Scientist: The target is an L,D-TPase catalytic domain-containing protein from an unclassified Cyanobium.

Target sequence: MVLDRSRRLLTVFENGRPLRRFPVAVGMPGWETPVGTFRVLEKTINPVWEHPQKGTHTPSGPANPLGSRWIGFHQDCQGRRGWDGEQMLDIKGCVVTGFHGTPYSWTVGRALSHGCVRLHDEDVREVFELVSLGTPVTVLP

Starting binder: QKPTPEEFADVIVEEPMPPEGAYEATKYQLAFISKELAIEVLKVLIRDTNSPAFKRVYKKLLKELENQ

Computed backbone of the complex, before any changes:
Amino acid sequence: MVLDRSRRLLTVFENGRPLRRFPVAVGMPGWETPVGTFRVLEKTINPVWEHPQKGTHTPSGPANPLGSRWIGFHQDCQGRRGWDGEQMLDIKGCVVTGFHGTPYSWTVGRALSHGCVRLHDEDVREVFELVSLGTPVTVLP
Amino acid sequence: QKPTPEEFADVIVEEPMPPEGAYEATKYQLAFISKELAIEVLKVLIRDTNSPAFKRVYKKLLKELENQ
């Protein structure tokens, strides 16, 4: 799949041809979604959201800012600091980036995240069914 | 559809980030909503954070908005 950051558009391909296109939110200036070639590293149905500044857990549902699906594609471990509210690092000291849904549809199409890619929740569910672990993820400026 | 202050606060903190960048990131995100909503969002953020560093950032932004 190919993410165009400038157009805020995700294209999913099948057999080298565009299959579906989705509007997305991307990282804001100074927190840009990383450019490059990556692969889908993890997929999670109905993720639990941990509030990074108070540590509370929000179960999957209408109030969860991650929406109903998580698709991770990038960990930045070199020269970068991840922050979990207490320390730099998550798993092995890496900042994770991925695609996820949102209950806040008005954010989709804007450059206002801290690097993750937001889709309408119905759209991320479609993408989740179209991609597998190891699926190439190309991010263009 | 306008978010509640609680909903927008969740958008601001959805992803972890270090406090060193929080002032500029939060200021940018708050520019997408009215000043009145941004004030209420900052009050929620101040209430909810366990981090003195984030709290200082949000209080600075709140003071700046209230003095405009």
């Amino acid at each position: 799949m190919v993410l165009d950051r400038s157009r805020r558009l995700l294209t999913v391909f099948e057999n080298g041809r565009p299959l579906r296109r989705f509007p997305v939110a991307v990282g804001m200036p100074g927190w840009e979604t990383p450019v490059g070639t990556f692969r889908v590293l993890e997929k999670t149905i109905n993720p639990v959201w941990e509030h990074p500044q108070k540590g509370t857990h929000t179960p999957s549902g209408p109030a969860n800012p991650l929406g109903s699906r998580w698709i991770g594609f990038h960990q930045d471990c070199q020269g970068r600091r991840g922050w979990d509210g207490e320390q730099m690092l998550d798993i092995k000291g890496c900042v994770v980036t991925g695609f996820h849904g949102t209950p806040y549809s008005w954010t989709v199409g804007r450059a206002l995240s801290h690097g993750c890619v937001r889709l309408h929740d119905e759209d991320v569910r479609e993408v989740f069914e179209l991609v597998s672990l190891g699926t190439p993820v190309t991010v263009l400026p | 559809q306008k978010p509640t202050p609680e909903e927008f606060a969740d958008v601001i903190v959805e992803e972890p980030m270090p406090p060193e960048g929080a002032y500029e990131a939060t200021k940018y995100q708050l520019a997408f909503i009215s000043k009145e909503l941004a004030i209420e969002v900052l009050k929620v953020l101040i209430r909810d954070t366990n981090s003195p560093a984030f709290k200082r950032v949000y209080k600075k932004l709140l003071k700046e908005l209230e003095n405009q």

Colleague: None of these binders has been made or tested, so every structure and binding effect is a prediction.

Scientist: The binder's Asp10 rests on the target's Trp49, and its Met17 on Trp31 and His114. Say whether D10N with M17F raises binding.

Colleague: It does, greatly, in the prediction, and this mutant becomes the running best. Asn10 keeps Trp49, adds the target's Pro65 and Tyr104, and hydrogen-bonds to the Ala63 backbone. Phe17 keeps methionine's partners. An amide can donate a hydrogen bond where a carboxylate cannot, and phenylalanine suits aromatic neighbours, so either swap could be responsible.

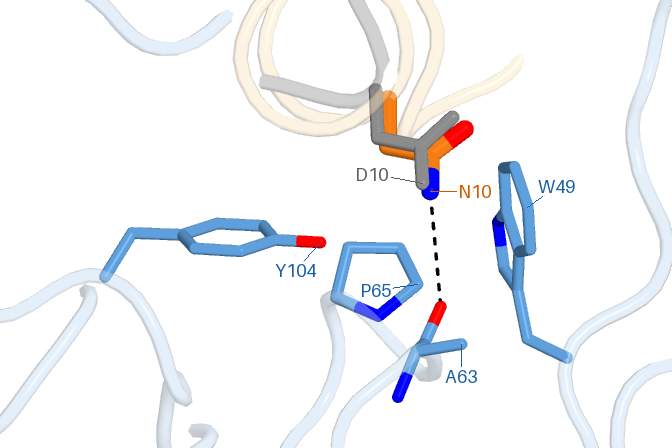
D10N beside Trp49, Ala63, Pro65 and Tyr104, with the old side chain gray, the new one orange and target residues blue. Throughout, dashed lines are the polar contacts of just the one model drawn; the text counts only contacts that most of the models share.

Scientist: Suppose E7V and E24Y were introduced, where Glu7 touches the target's Tyr104 and Glu24 its Gly85. What would happen?

Colleague: Binding would likely improve, so both carry forward. Val7 meets the target's Pro103, while Tyr24 spreads over Trp31, Trp83, Asp84 and Gly85 and hydrogen-bonds to the Pro29 backbone. Both patches may prefer nonpolar surface to a charge.

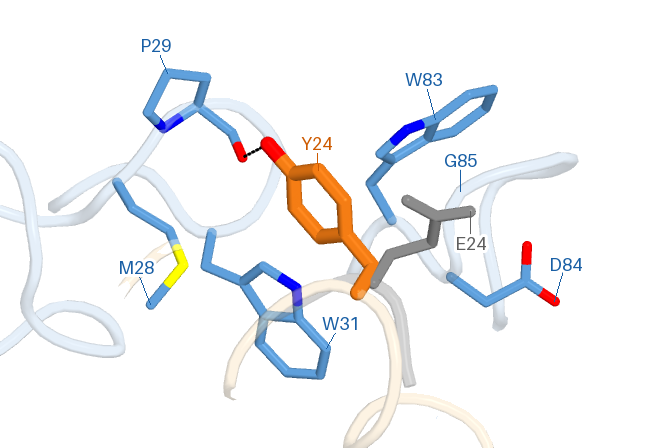
E24Y with the target's Pro29, Trp31, Trp83, Asp84 and Gly85.

Scientist: I introduce P3V and N10V. Pro3 touches the target's Tyr104, and Asn10 its Trp49, Pro65 and Ala63. What happens?

Colleague: Predicted binding falls sharply, and no reliable bound structure emerges. Valine cannot make asparagine's side-chain hydrogen bond, which may matter, though the swaps aren't separated.

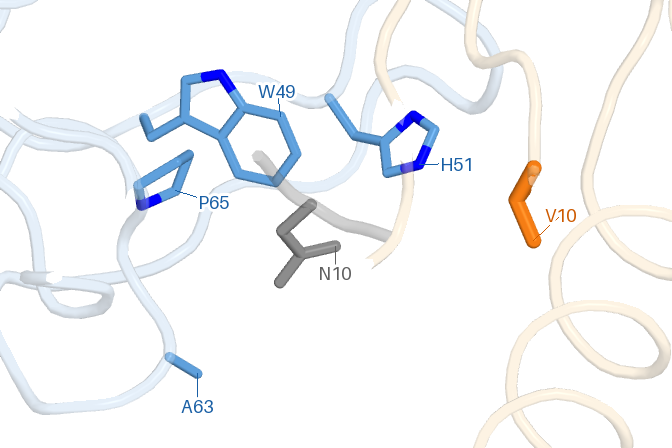
N10V overlaid on the earlier pose, near the target's Trp49, Ala63 and Pro65.

Scientist: Phe54, in the binder's fourth helix, lies against the target's Gln53. Does F54H weaken or strengthen the association?

Colleague: Neither, in the model, so the running best stands. His54 still meets Gln53, although the binder's Asn50 slips off Lys54. Another flat ring seems adequate in this particular design.

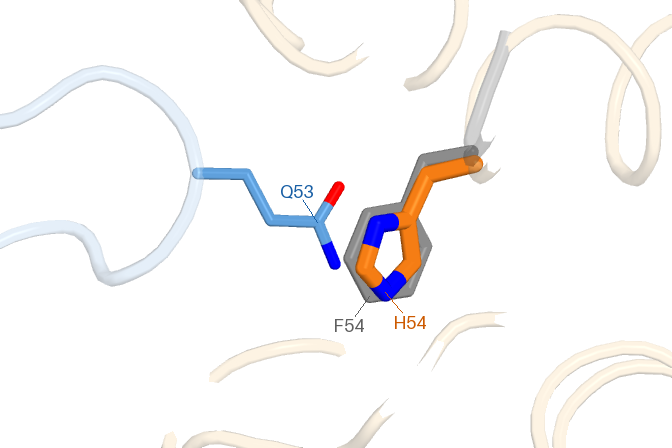
F54H beside the target's Gln53.

Scientist: Phe8 sits against the target's Tyr104 and Trp106. Say whether F8Q, together with F54R at the Gln53 contact, raises binding.

Colleague: It doesn't; predicted binding drops steeply, with no dependable placement on the target. Both rings become flexible polar chains, which could cost interface packing or destabilize the binder itself.

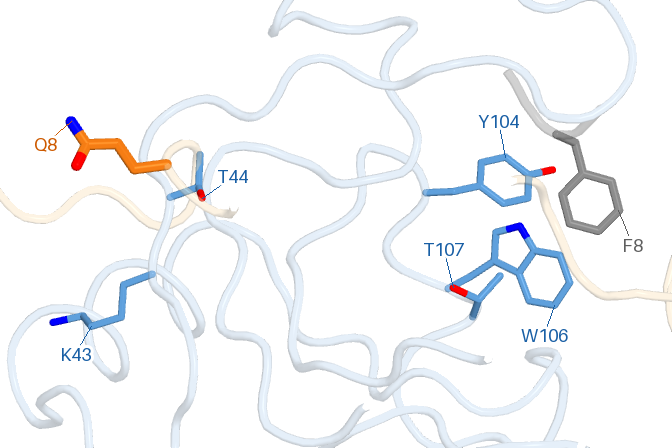
F8Q overlaid on the earlier pose, near the target's Tyr104 and Trp106.

Scientist: Gly21, in the second helix, only grazes the target's Trp31, Trp83, Asp84 and Leu89. Suppose G21N were introduced?

Colleague: Binding would probably weaken. Asn21 does rest on Trp31, but a polar side chain may crowd this mostly nonpolar spot.

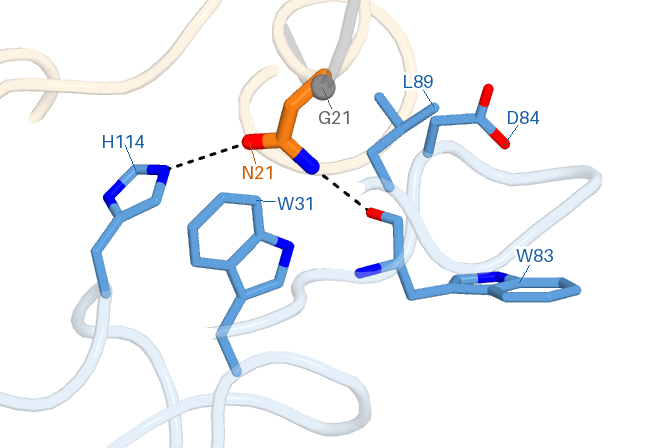
G21N among the target's Trp31, Trp83, Asp84 and Leu89.

Scientist: I introduce F8N and F54L, replacing the rings that meet the target's Tyr104, Trp106 and Gln53. What happens?

Colleague: Binding is expected to decrease heavily, and the complex is too uncertain to read. Both mutants with a polar residue at position 8 fare badly, suggesting Phe8 matters, but both also change position 54.

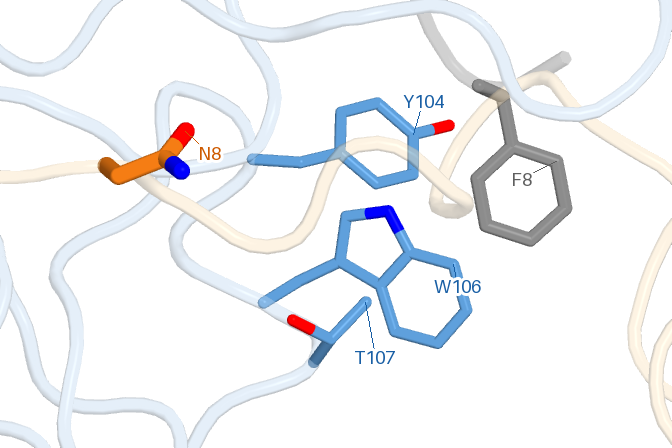
F8N overlaid on the earlier pose, near the target's Tyr104 and Trp106.

Scientist: In the binder's loop, Phe17 touches the target's Trp31 and His114, and Pro18 its Trp31 and Ile91. Does F17Y with P18M weaken or strengthen the association?

Colleague: It weakens it greatly in the prediction. Tyr17 keeps the same partners, while Met18 leaves Trp31 for Leu89, Asp90 and Ile91. The binder's Asn50 also loses its hydrogen bond to the target's Lys54 backbone. The added hydroxyl may fit poorly, or the loop may need proline's stiffness.

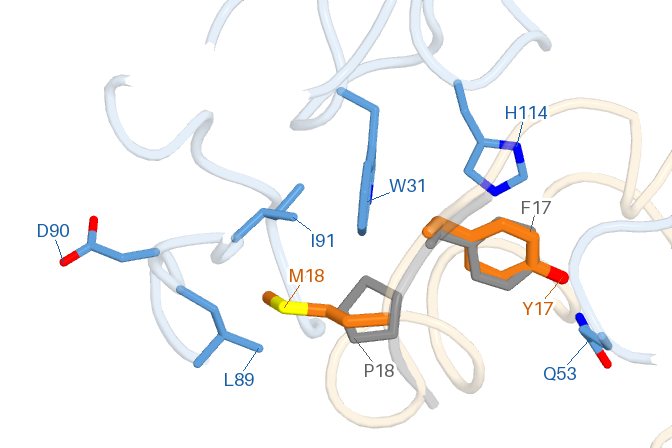
F17Y and P18M near the target's Trp31, Leu89, Asp90, Ile91 and His114.

Scientist: Ala25 sits against the target's Met28 and His114. Say whether A25E raises binding.

Colleague: It doesn't; modelled binding is far lower. Glu25 gains a hydrogen bond to the target's Trp31, but the binder's Phe17 and Tyr24 both lose that ring, and Tyr24 loses its bond to Pro29. The long, charged side chain probably displaces more valuable contacts.

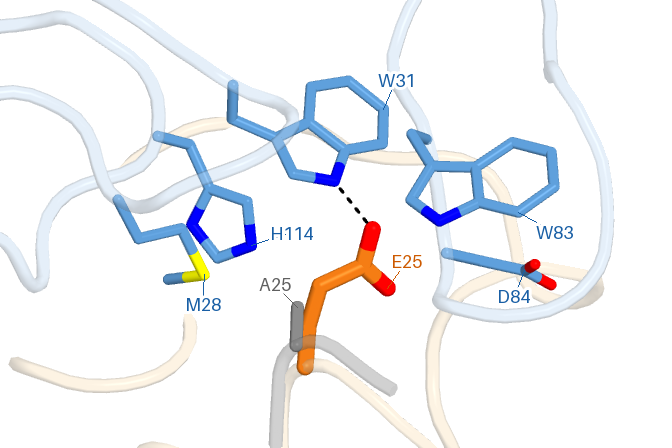
A25E with the target's Met28, Trp31 and His114.

Scientist: Suppose A25S were introduced at that same Met28 and His114 contact?

Colleague: Binding would likely improve, making this the running best. Ser25 keeps both partners and hydrogen-bonds to His114. Serine seems small enough to add a bond without disturbing its neighbours.

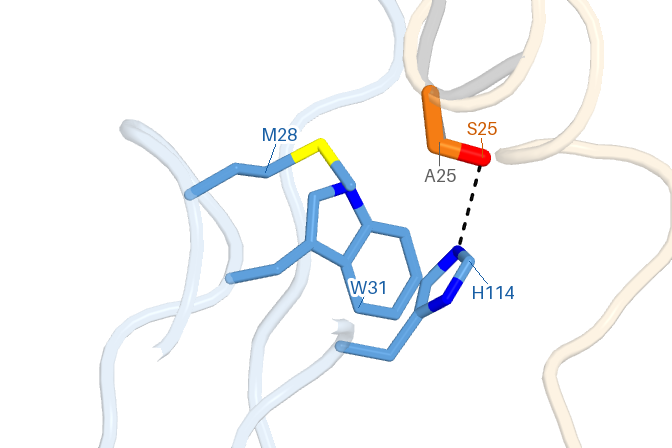
A25S with the target's Met28, Trp31 and His114.

Scientist: I introduce D48E, where Asp48 in the third helix forms a salt bridge with the target's Lys54. What happens?

Colleague: Predicted binding stays put, so Asp48 remains. Glu48 makes the same salt bridge, and flexible lysine can presumably reach either acid.

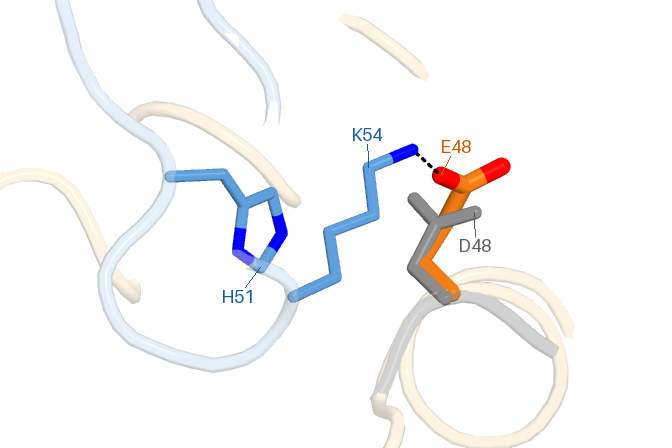
D48E near the target's His51 and Lys54.

Scientist: Tyr24 covers the target's patch around Trp31 and Trp83. Tyr28 touches its Met28, Pro29 and Leu112 and bonds to the Ala111 backbone. Does Y24A with Y28W weaken or strengthen the association?

Colleague: The model says it weakens it. Ala24 makes no lasting contact, while Trp28 retains everything except Leu112. Losing Tyr24's broad footprint is a plausible cause, but Trp28 may contribute.

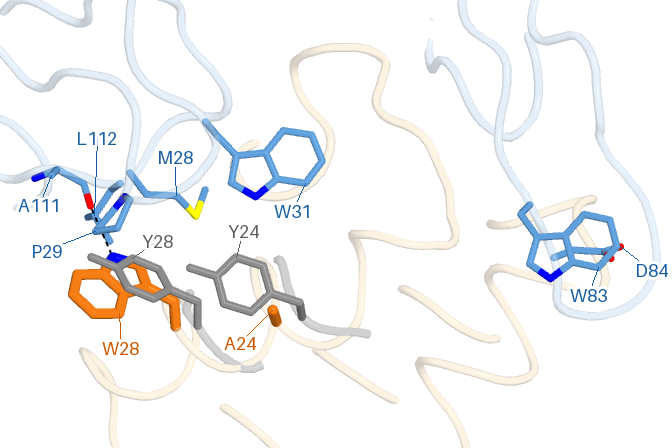
Y24A and Y28W near the target's Met28, Pro29, Trp31, Trp83, Ala111 and Leu112.

Scientist: Phe54 still meets the target's Gln53. Say whether F54H raises binding with Ser25 now in the binder.

Colleague: It doesn't; predicted binding plunges, and no trustworthy complex forms. The same swap was neutral before, and the contacts don't explain the difference. That makes histidine here a doubtful substitute.

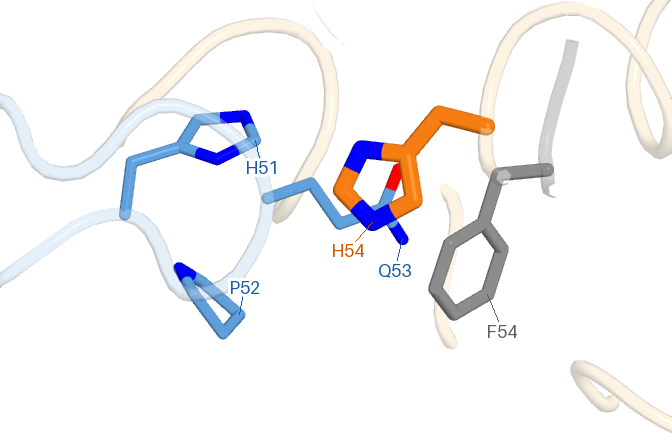
F54H overlaid on the earlier pose, near the target's His51, Pro52 and Gln53.

Scientist: Val13 rests on the target's Trp49, His51 and Pro52, and Tyr58 hydrogen-bonds to its Gln53. Suppose V13F and Y58L were introduced?

Colleague: Binding would probably weaken a great deal. Phe13 additionally reaches Gln53, but Leu58 has no stable partner. The binder's Asp48 loses its salt bridge, and Thr49 stops packing against Gln53. Extra bulk or the missing hydroxyl may unsettle the grip on this target loop.

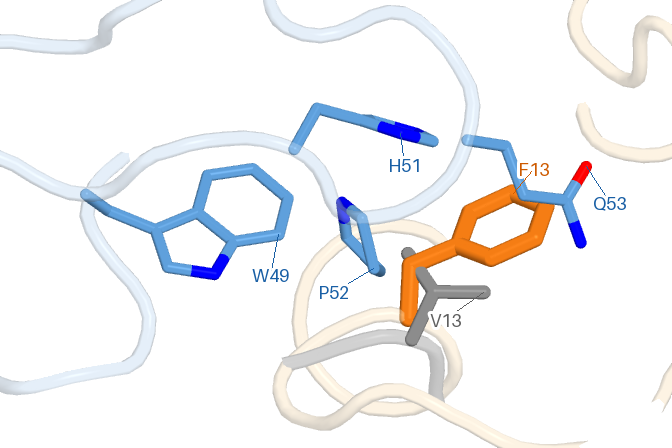
V13F with the target's Trp49, His51, Pro52 and Gln53.

Scientist: I introduce V7K, where Val7 touches the target's Pro103 and Tyr104. What happens?

Colleague: Computed binding decreases sharply, without a credible bound arrangement. A long, charged side chain probably suits this nonpolar contact poorly.

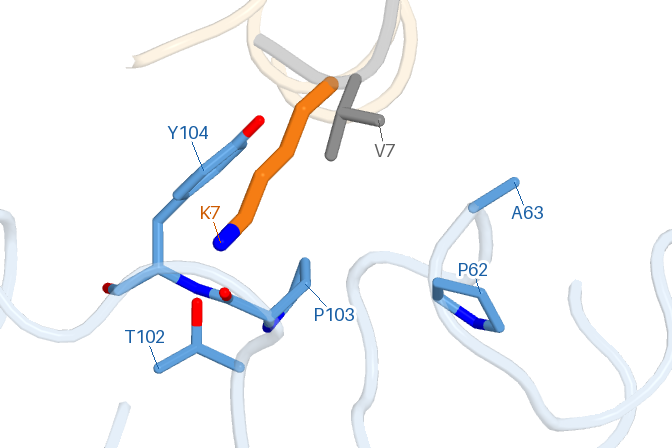
V7K overlaid on the earlier pose, near the target's Ala63, Pro103 and Tyr104.

Scientist: Pro3, near the binder's N-terminus, touches the target's Tyr104 and Trp106. Does P3I weaken or strengthen the association?

Colleague: It strengthens it in the prediction, and joins the running best. Ile3 stays on Trp106, while the binder's Gln1 now meets Tyr104 and hydrogen-bonds to the Pro103 backbone. Removing proline may let the terminus settle better. It also hints that N10V was the costlier partner of P3V, though valine and isoleucine could behave differently.

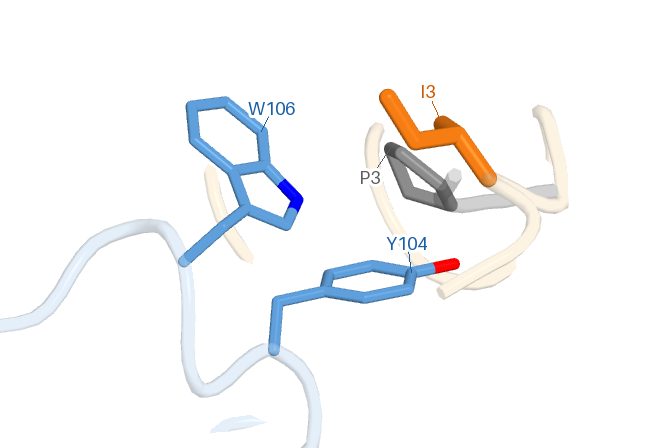
P3I beside the target's Tyr104 and Trp106.

Scientist: Val7 now touches the target's Ala63, Pro103 and Tyr104. Say whether V7L raises binding.

Colleague: It doesn't; it lowers predicted binding, so valine stays. Leu7 keeps Ala63 and Tyr104, but both it and the binder's Val11 lose Pro103. Compact shape seems to matter here as well as hydrophobicity.

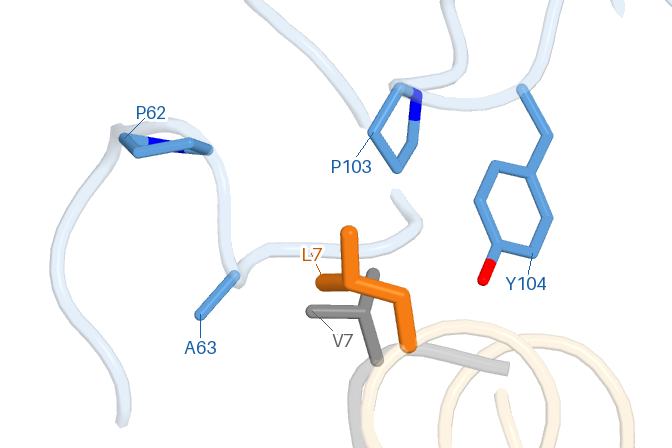
V7L with the target's Ala63, Pro103 and Tyr104.

Scientist: Which design comes out best overall?

Colleague: The one carrying P3I, E7V, D10N, M17F, E24Y and A25S, which is predicted to bind far better than the start and has a confidently modelled interface.

Final binder: QKITPEVFANVIVEEPFPPEGAYYSTKYQLAFISKELAIEVLKVLIRDTNSPAFKRVYKKLLKELENQ

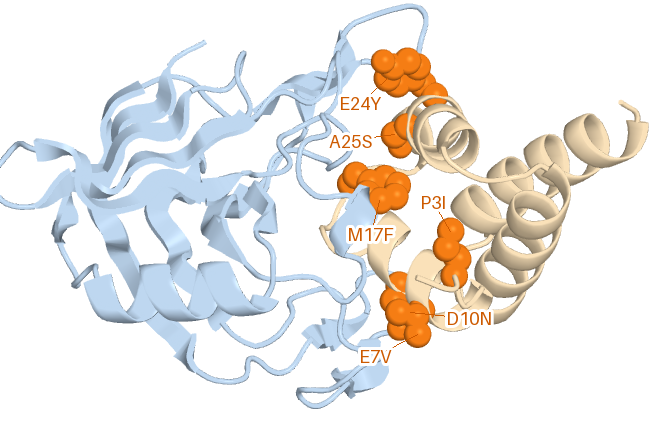
The final complex, with the target pale blue, the binder pale orange and side chains that differ from the start as orange spheres.

Scientist: What does this target want from a binder?

Colleague: The predictions favor nonpolar cover for the target's Pro103, Tyr104 and Trp106, supplied by the binder's Ile3, compact Val7 and probably Phe8. Around the target's Trp31 and His114, they favor Phe17, Pro18 and Tyr24, with glycine at binder position 21 and a small hydrogen-bonding serine at 25. An amide at position 10 suits the target's Ala63 backbone, and either acid at 48 serves its Lys54. The binder's Val13, Phe54 and Tyr58 look safest left alone against the target's His51 to Gln53 stretch. Several of these preferences rest on paired swaps and are less certain.

The binder's Glu14 also pairs with the target's Arg118, and Glu15 bonds to its backbone from His114 to Cys116, though neither is varied. The predictions argue against long or charged side chains at binder positions 7 and 25, added bulk at 21, and giving up the rings at 8, 24 and 54.